The target is the protein archease from Saccharolobus solfataricus.

Target sequence: MRQFEFFEHTADVGIKSYGRSLEEAFSNAALGVFEVITDTSKVRPVEYREIYLNGYDLENLLYKWIEELLYYYDSELMIFSKFDLMIDQDSITLEGKAWGERFNDKIHERRTVVKAMTYHQLSIEKTESGYVITFVVDI

Starting minibinder sequence: QEEFNEFMREVAQILRFYLRNKSKEEVEEFLQFLEKLIPDFDEEQRAKFEILLDNFRERLERR

Predicted structure:
Amino acid sequence: MRQFEFFEHTADVGIKSYGRSLEEAFSNAALGVFEVITDTSKVRPVEYREIYLNGYDLENLLYKWIEELLYYYDSELMIFSKFDLMIDQDSITLEGKAWGERFNDKIHERRTVVKAMTYHQLSIEKTESGYVITFVVDI
Amino acid sequence: QEEFNEFMREVAQILRFYLRNKSKEEVEEFLQFLEKLIPDFDEEQRAKFEILLDNFRERLERR
């Protein structure tokens, strides 16, 4: 019988998101990030923030997308649970709305702080069924 | 005002960089420096800036 064992422990969270479109995959990537922070099923999509971004490639656009949402969390305590996006792959631009509300300790679970979005293991893959996005956030 | 909003974005980016790459002591020193700027802001700006700093202090303490 095994007396004990060691397991991998890290201050990082890997997120893999899926979408039938790039917009859906980006939306689900954002949802994954906020699920690290709180239970997104308790976040009411009653306020929005308009998002306008451009990047020099799709990975950079994704990085900017997640960083912008974390900025709204940093500066306004906004948490998000629904996203309406349009991505233009030729110009590498994103525009749309992120929907949610301000964090309220009486309603929302306080889980884990996300310190940063990183480029570690960042990939965006086109598949037969859509897109798969893989990335890592530091906690 | 848009000028203040750009400042806020820059500060947030620097704070996340510090939190990831700097010691607790270095981040604390930077937070203390930023707190000295609070009297220069109007009431609305102060409220936003203080929330930003409080969020990063909480993140630092949980690190």
């Amino acid at each position: 019988m095994r007396q004990f064992e060691f397991f991998e422990h890290t201050a990082d969270v890997g997120i893999k998101s899926y979408g039938r479109s790039l917009e859906e995959a980006f939306s689900n990537a954002a949802l994954g990030v906020f699920e690290v922070i709180t239970d997104t099923s308790k976040v009411r999509p009653v306020e929005y923030r308009e998002i306008y971004l451009n990047g020099y490639d799709l990975e950079n656009l994704l990085y900017k997308w997640i960083e912008e949402l974390l900025y709204y969390y940093d500066s306004e305590l906004m948490i998000f649970s629904k996203f309406d996006l349009m991505i233009d792959q030729d110009s590498i631009t994103l525009e749309g709305k992120a929907w949610g509300e301000r964090f309220n300790d009486k309603i929302h679970e306080r889980r884990t702080v996300v310190k940063a979005m990183t480029y570690h293991q960042l990939s965006i893959e086109k598949t037969e069924s859509g897109y798969v996005i893989t990335f890592v956030v530091d906690i | 005002q848009e000028e203040f909003n750009e400042f806020m974005r820059e500060v947030a980016q620097i704070l996340r960089f510090y939190l990831r790459n700097k010691s607790k002591e270095e981040v604390e020193e930077f937070l203390q420096f930023l707190e000295k700027l609070i009297p220069d802001f109007d009431e609305e700006q102060r409220a936003k800036f203080e929330i930003l700093l409080d969020n990063f202090r909480e993140r630092l303490e949980r690190r």

All structures and outcomes described here come from computation, not from experiment.

The first variant carries R16W, in helix 1 of the binder. The starting design serves as the template, meaning the best design so far, but it has no reliably predicted placement on the target, so R16 has no assignable contacts. If R16W were made, binding would probably be compromised. The tryptophan variant cannot be placed reliably either, which leaves the loss unexplained.

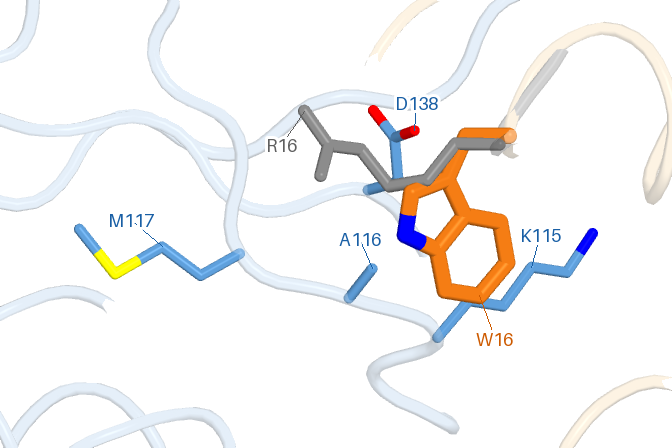
R16W near target K115, A116, M117 and D138, with the old binder laid onto the new pose, the old side chain gray, the new one orange and target residues blue. Only one of the repeated predictions is pictured each time, with dashes for its possible hydrogen bonds; the text counts only contacts that most of the models share.

L52P replaces a leucine in helix 3, again without known partners. Computed against the template, the outcome is negative for binding. The binder's position remains uncertain, but proline lacks a backbone amide hydrogen and may disrupt the helix.

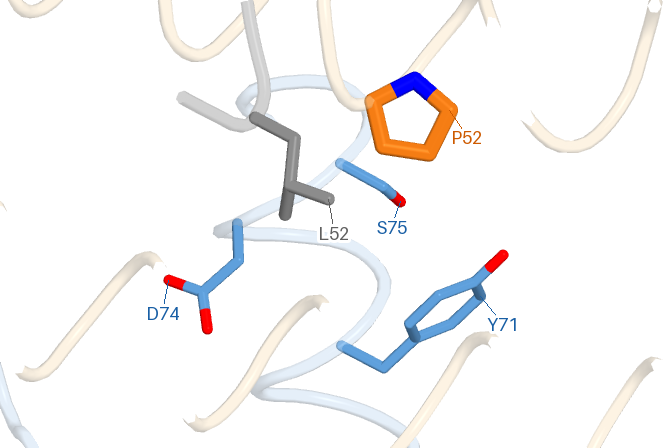
L52P beside target Y71, D74 and S75.

R9E/R16Y removes two arginines from helix 1 of the unplaced template. The binder bearing this pair is predicted to engage the target less tightly than the template does. No dependable interface emerges, and the charge reversal cannot be separated from the aromatic replacement.

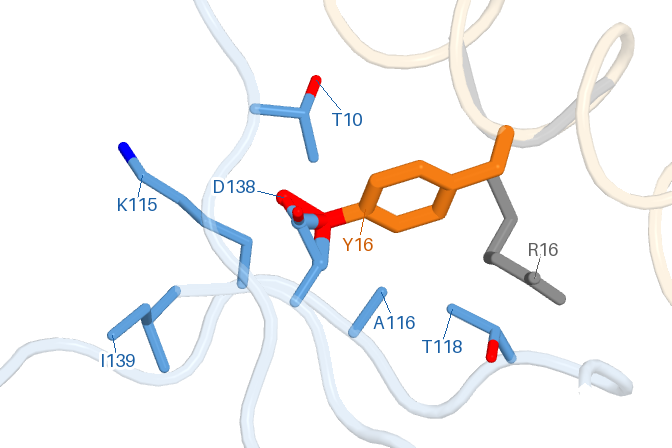
R16Y near target K115, A116, T118 and D138, with the old binder laid onto the new pose.

R9L exchanges one of those arginines for a hydrophobic side chain. The computed verdict is reduced binding. There are still no trustworthy contacts to explain it, and the starting design remains the template.

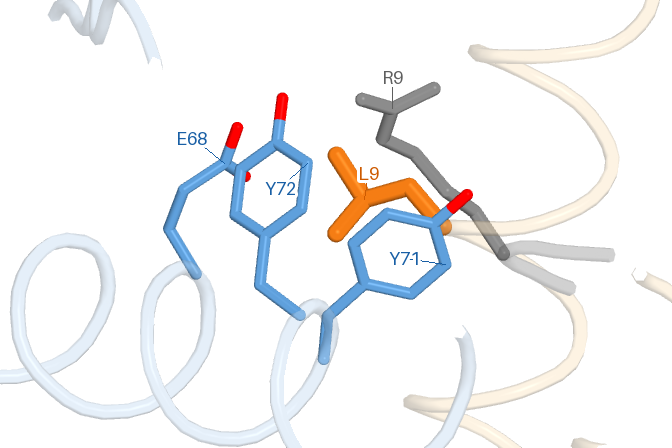
R9L beside target E68, Y71 and Y72.

R59M replaces a helix 3 arginine whose contacts are likewise undefined. If this replacement were made, binding would probably be greatly improved. The binder now takes a definite position, with M59 against target V113. A flexible, nonpolar side chain presumably suits this valine better than a charged group that is costly to bury. The variant becomes the template.

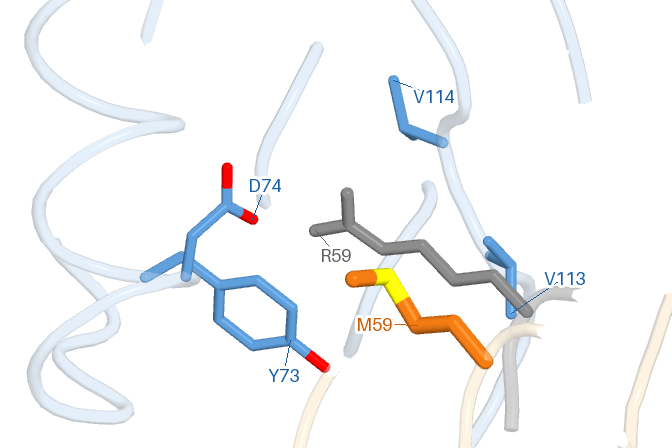
R59M among target Y73, D74, V113 and V114.

L52M/R63Q alters helix 3 and the binder's tail. L52 rests against target D74 and S75, while R63 touches target K115, bringing positive charges together. The computed outcome is positive for binding, and both replacements are carried forward. M52 touches only S75, and Q63 stays against K115 and forms a hydrogen bond with it. Trading repulsion for a hydrogen bond is a plausible source of the gain, although M52 may also contribute.

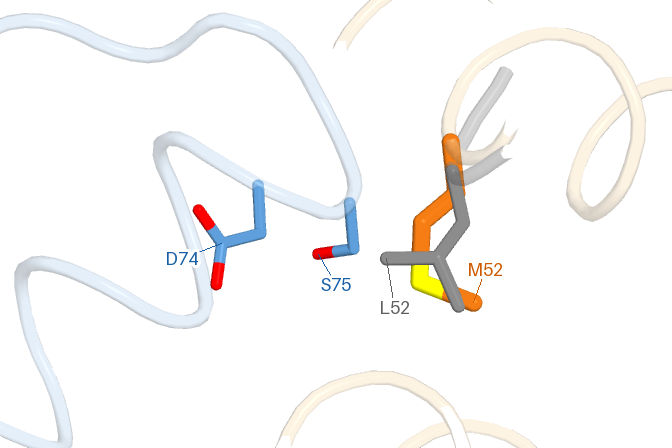
L52M beside target D74 and S75.

I51Y/F56H changes two helix 3 residues: I51, which grazes target S75 and E76, and F56, which lies against target D74. This binder is predicted to engage the target far less tightly than the template. Y51 packs against target E76 and L77, H56 adds a hydrogen bond to D74, and helix 1 gains contacts. However, binder N55 loses its hydrogen bond to the backbone of target Y73, and binder E58 loses its packing and salt bridge with target R110. The new contacts may come at the cost of seating helix 3 poorly.

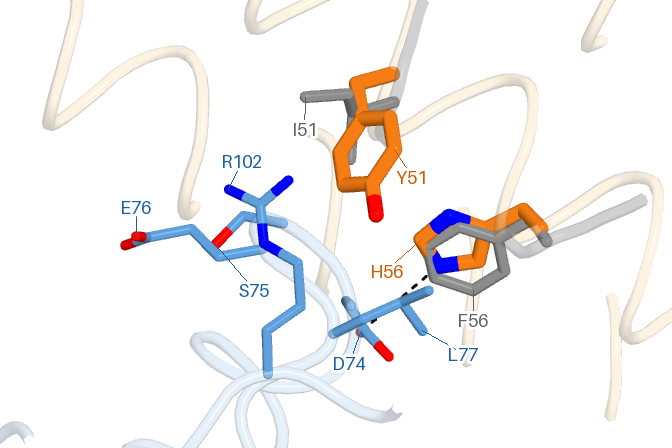
I51Y/F56H with target D74, S75, E76, L77 and R102.

E58Y replaces the helix 3 glutamate that lies against target R110 and forms a salt bridge with it. The predicted verdict is essentially unchanged binding, so the template keeps E58. Y58 still touches R110, and binder R62 no longer sits close to that like charge, but hydrogen bonds from binder N55 to the target D74 backbone and from binder Q63 to target K115 disappear. Ring packing and reduced repulsion may offset the lost polar interactions.

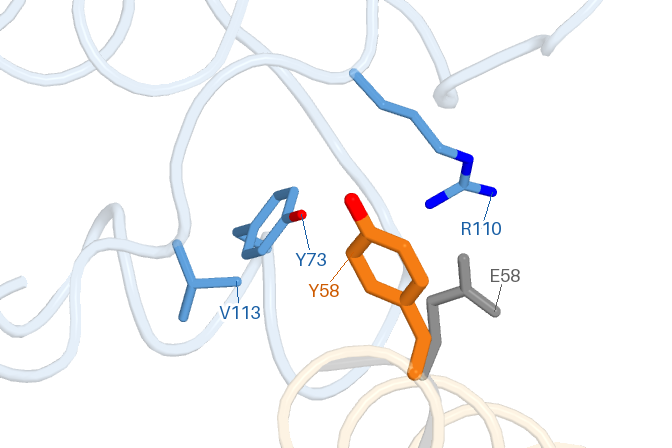
E58Y with target Y73, R110 and V113.

R16Y/R62E affects helices 1 and 3. R16 packs against target D74, forms a salt bridge with it, and donates hydrogen bonds to the backbone of target V114 and K115. R62 touches target V113, near the positive charge of target R110. If both replacements were made, binding would probably be severely compromised. The binder no longer has a reliable placement. Tyrosine cannot reproduce the polar network of R16, which is a likely cause, though the pair does not isolate it.

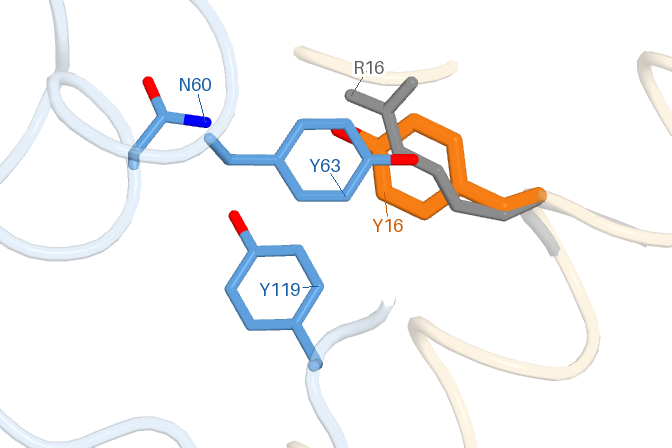
R16Y near target N60, Y63 and Y119, with the old binder laid onto the new pose.

K48I/M59L replaces two helix 3 residues, a lysine that only brushes target S75 and the methionine on target V113. Computed against the template, the outcome is strongly negative for binding. I48 and L59 keep the same partners, and binder M8 and I51 gain contacts. Yet binder R16 and E58 stop packing against target D74 and R110, respectively, and binder N55 loses its bond to the D74 backbone. Branched leucine may fit less well than methionine and shift the helices, but I48 could share responsibility.

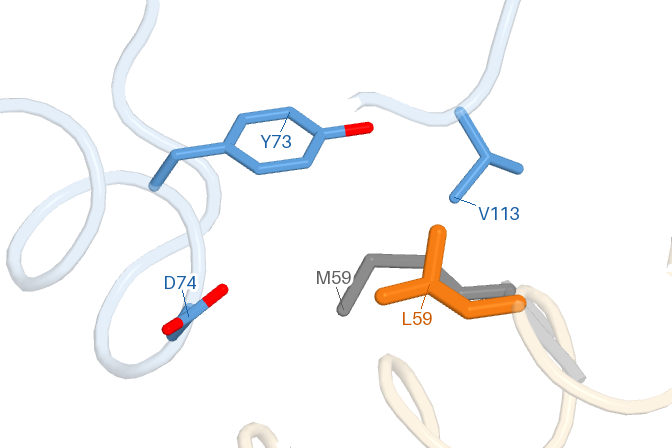
M59L with target Y73, D74 and V113.

R62E alone reverses the charge of the residue lying on target V113 near target R110. The binder bearing it is expected to engage the target less tightly than the template. E62 retains the V113 contact and forms a salt bridge with R110, but binder E58 stops packing against R110, and binder Q63 loses its hydrogen bond to target K115. The two glutamates may compete for the same arginine, so that the added attraction disturbs existing contacts.

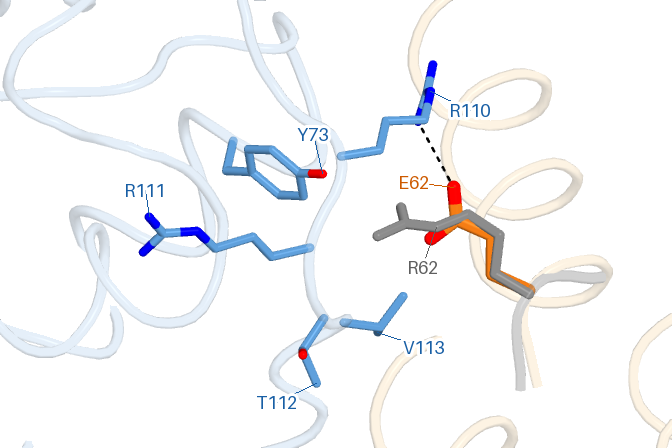
R62E beside target Y73 and the loop from R110 to V113.

L19W/F56H enlarges a helix 1 leucine that touches target K115 and replaces the phenylalanine on target D74. The modelled verdict is greatly reduced binding. W19 reaches both target V113 and K115, and H56 stays against D74. Binder Q63 no longer packs against K115, and binder E58 approaches the like charge of target D105. Both variants containing F56H fare badly, which suggests a preference for phenylalanine, although histidine is not tested alone and the bulky tryptophan may also interfere.

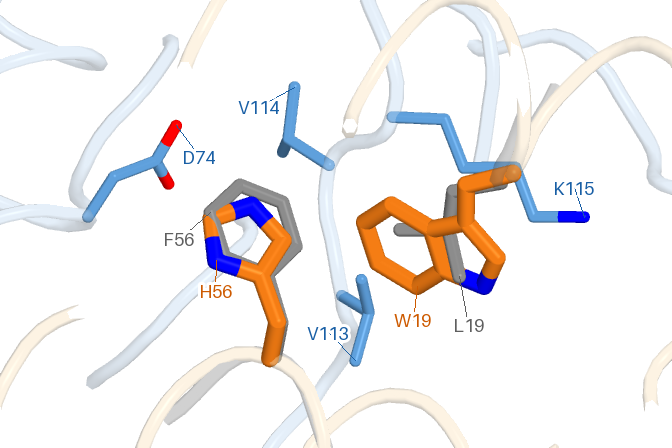
L19W/F56H with target D74, V113, V114 and K115.

R62Q puts a neutral amide in place of the arginine on target V113 and near target R110. If this replacement were made, binding would probably be improved, and it joins the template. Q62 keeps the V113 contact without a positive charge beside R110. Glutamine seems to relieve the repulsion while avoiding the competition with binder E58 that glutamate may introduce.

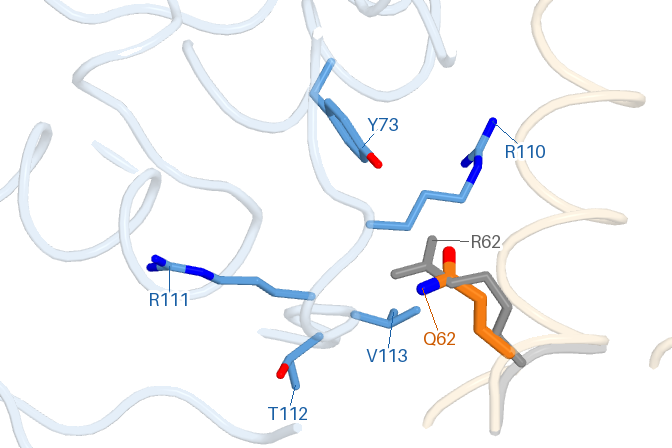
R62Q beside target Y73 and the loop from R110 to V113.

E58F/Q62M makes two positions hydrophobic, where E58 pairs with target R110 and Q62 touches target V113. The computed outcome relative to the template is negative for binding. F58 lies against R110 without a salt bridge, and M62 spreads along the target loop from R110 to V113. In helix 1, binder R20 shifts its packing from target A116 to D138. The wider contact with the loop apparently fails to repay the loss of the polar side chains.

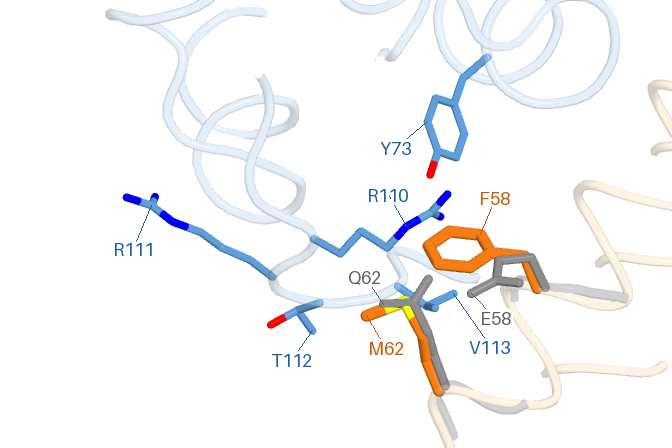
E58F/Q62M with target Y73, R110, R111, T112 and V113.

R20K/E58F combines the same replacement of the glutamate on target R110 with a change in helix 1, where R20 touches target A116 and forms a salt bridge with target D138. This binder is predicted to hold the target far less tightly than the template does. K20 preserves the bridge and packs against D138, while F58 keeps only the packing with R110. Binder N55 and Q63 lose hydrogen bonds to the target Y73 backbone and to target K115, respectively. Since lysine conserves the charge, E58F seems the likelier cause.

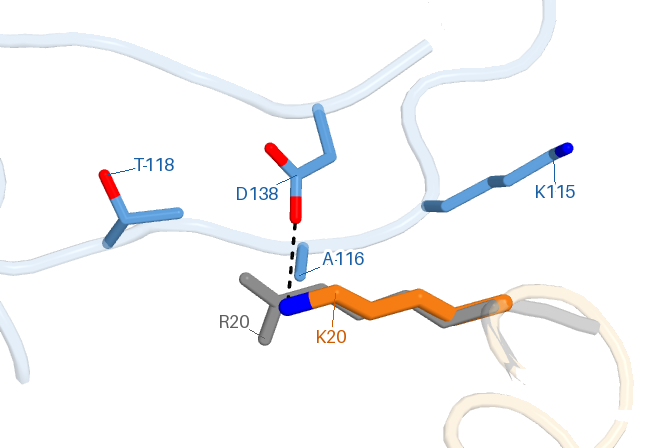
R20K with target K115, A116, T118 and D138.

E58F by itself isolates the replacement of the glutamate paired with target R110. The predicted verdict is greatly reduced binding. F58 touches R110, but the salt bridge is gone, as are the hydrogen bonds from binder N55 to the target D74 backbone and from binder Q63 to target K115. E58Y loses the same bonds with little effect, so these losses cannot be the whole explanation. Tyrosine's hydroxyl may matter, or the earlier variant may benefit from easing the repulsion of binder R62, now absent. The milder decline of E58F/Q62M also suggests that M62 partly compensates for F58.

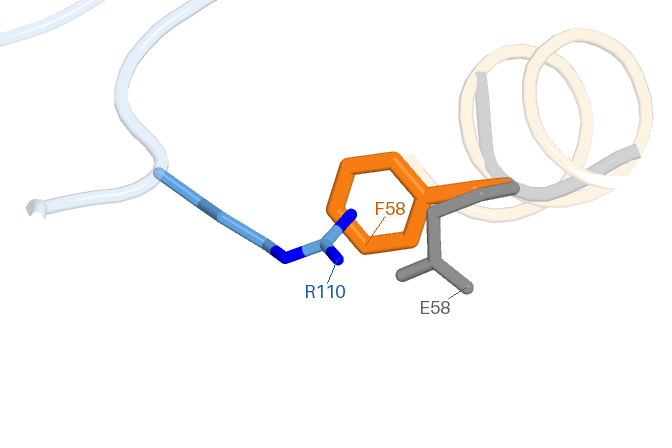
E58F beside target R110.

R20A/R46Q removes the arginine that touches target A116 and pairs with target D138, together with a helix 3 arginine that has no persistent target contact. If both replacements were made, binding would probably be slightly improved, and they are kept. A20 rests against target K115, Q46 still has no steady partner, and binder R16 gains packing against target L70. The D138 salt bridge appears dispensable. A small residue may let helix 1 settle closer, or the lower positive charge may help, but neither replacement can be credited alone.

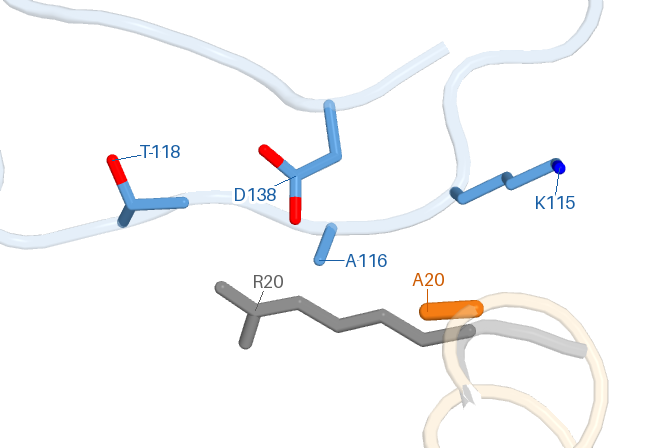
R20A with target K115, A116, T118 and D138.

The best design overall carries R20A/R46Q/L52M/R59M/R62Q/R63Q. It has a confidently modelled interface and is predicted to bind far better than the starting design.

Final sequence: QEEFNEFMREVAQILRFYLANKSKEEVEEFLQFLEKLIPDFDEEQQAKFEIMLDNFREMLEQQ

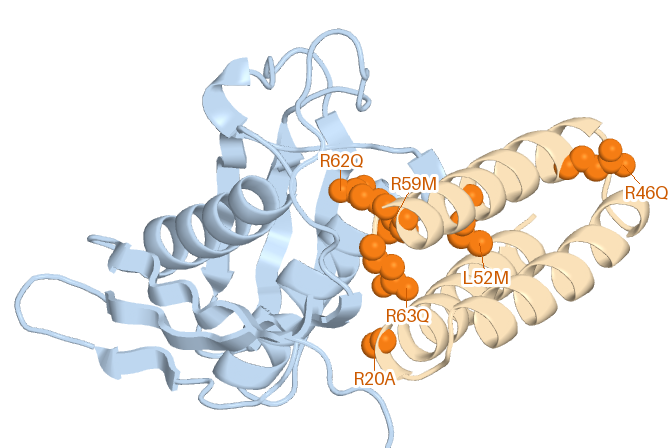
The whole final complex, with the target pale blue, the binder pale orange and the side chains that differ from the start as orange spheres.

The predictions favor a binder that lays helices 1 and 3 across the target helix from E68 to E76 and the stretch from R110 to K115. Binder position 59 gives the clearest gain, with methionine lying against target Y73 and V113. Nearby, binder F56 and M52 provide nonpolar packing against target D74 and S75, and the amide of binder N55 bonds to the backbone of target Y73 and D74. On helix 1, the favored design retains arginine at 16 for target D74 and the V114 and K115 backbone, and at 9 for target E68 and Y71. Small or aliphatic residues complete that face, with binder A12 on target Y71 and binder L19 and A20 on target K115.

Near the target's positive charges, the predictions favor glutamate at binder position 58, paired with target R110, and neutral glutamines at 62 and 63, which hydrogen bond to the target R111 backbone and to K115. They disfavor arginine at 59, either arginine or glutamate at 62, phenylalanine at 58 and proline at 52. Histidine at 56, leucine at 59 and tyrosine at 16 are also suspect, though only from paired replacements. Added contacts generally bring no predicted benefit when they displace those made by binder R16, N55, E58 or Q63.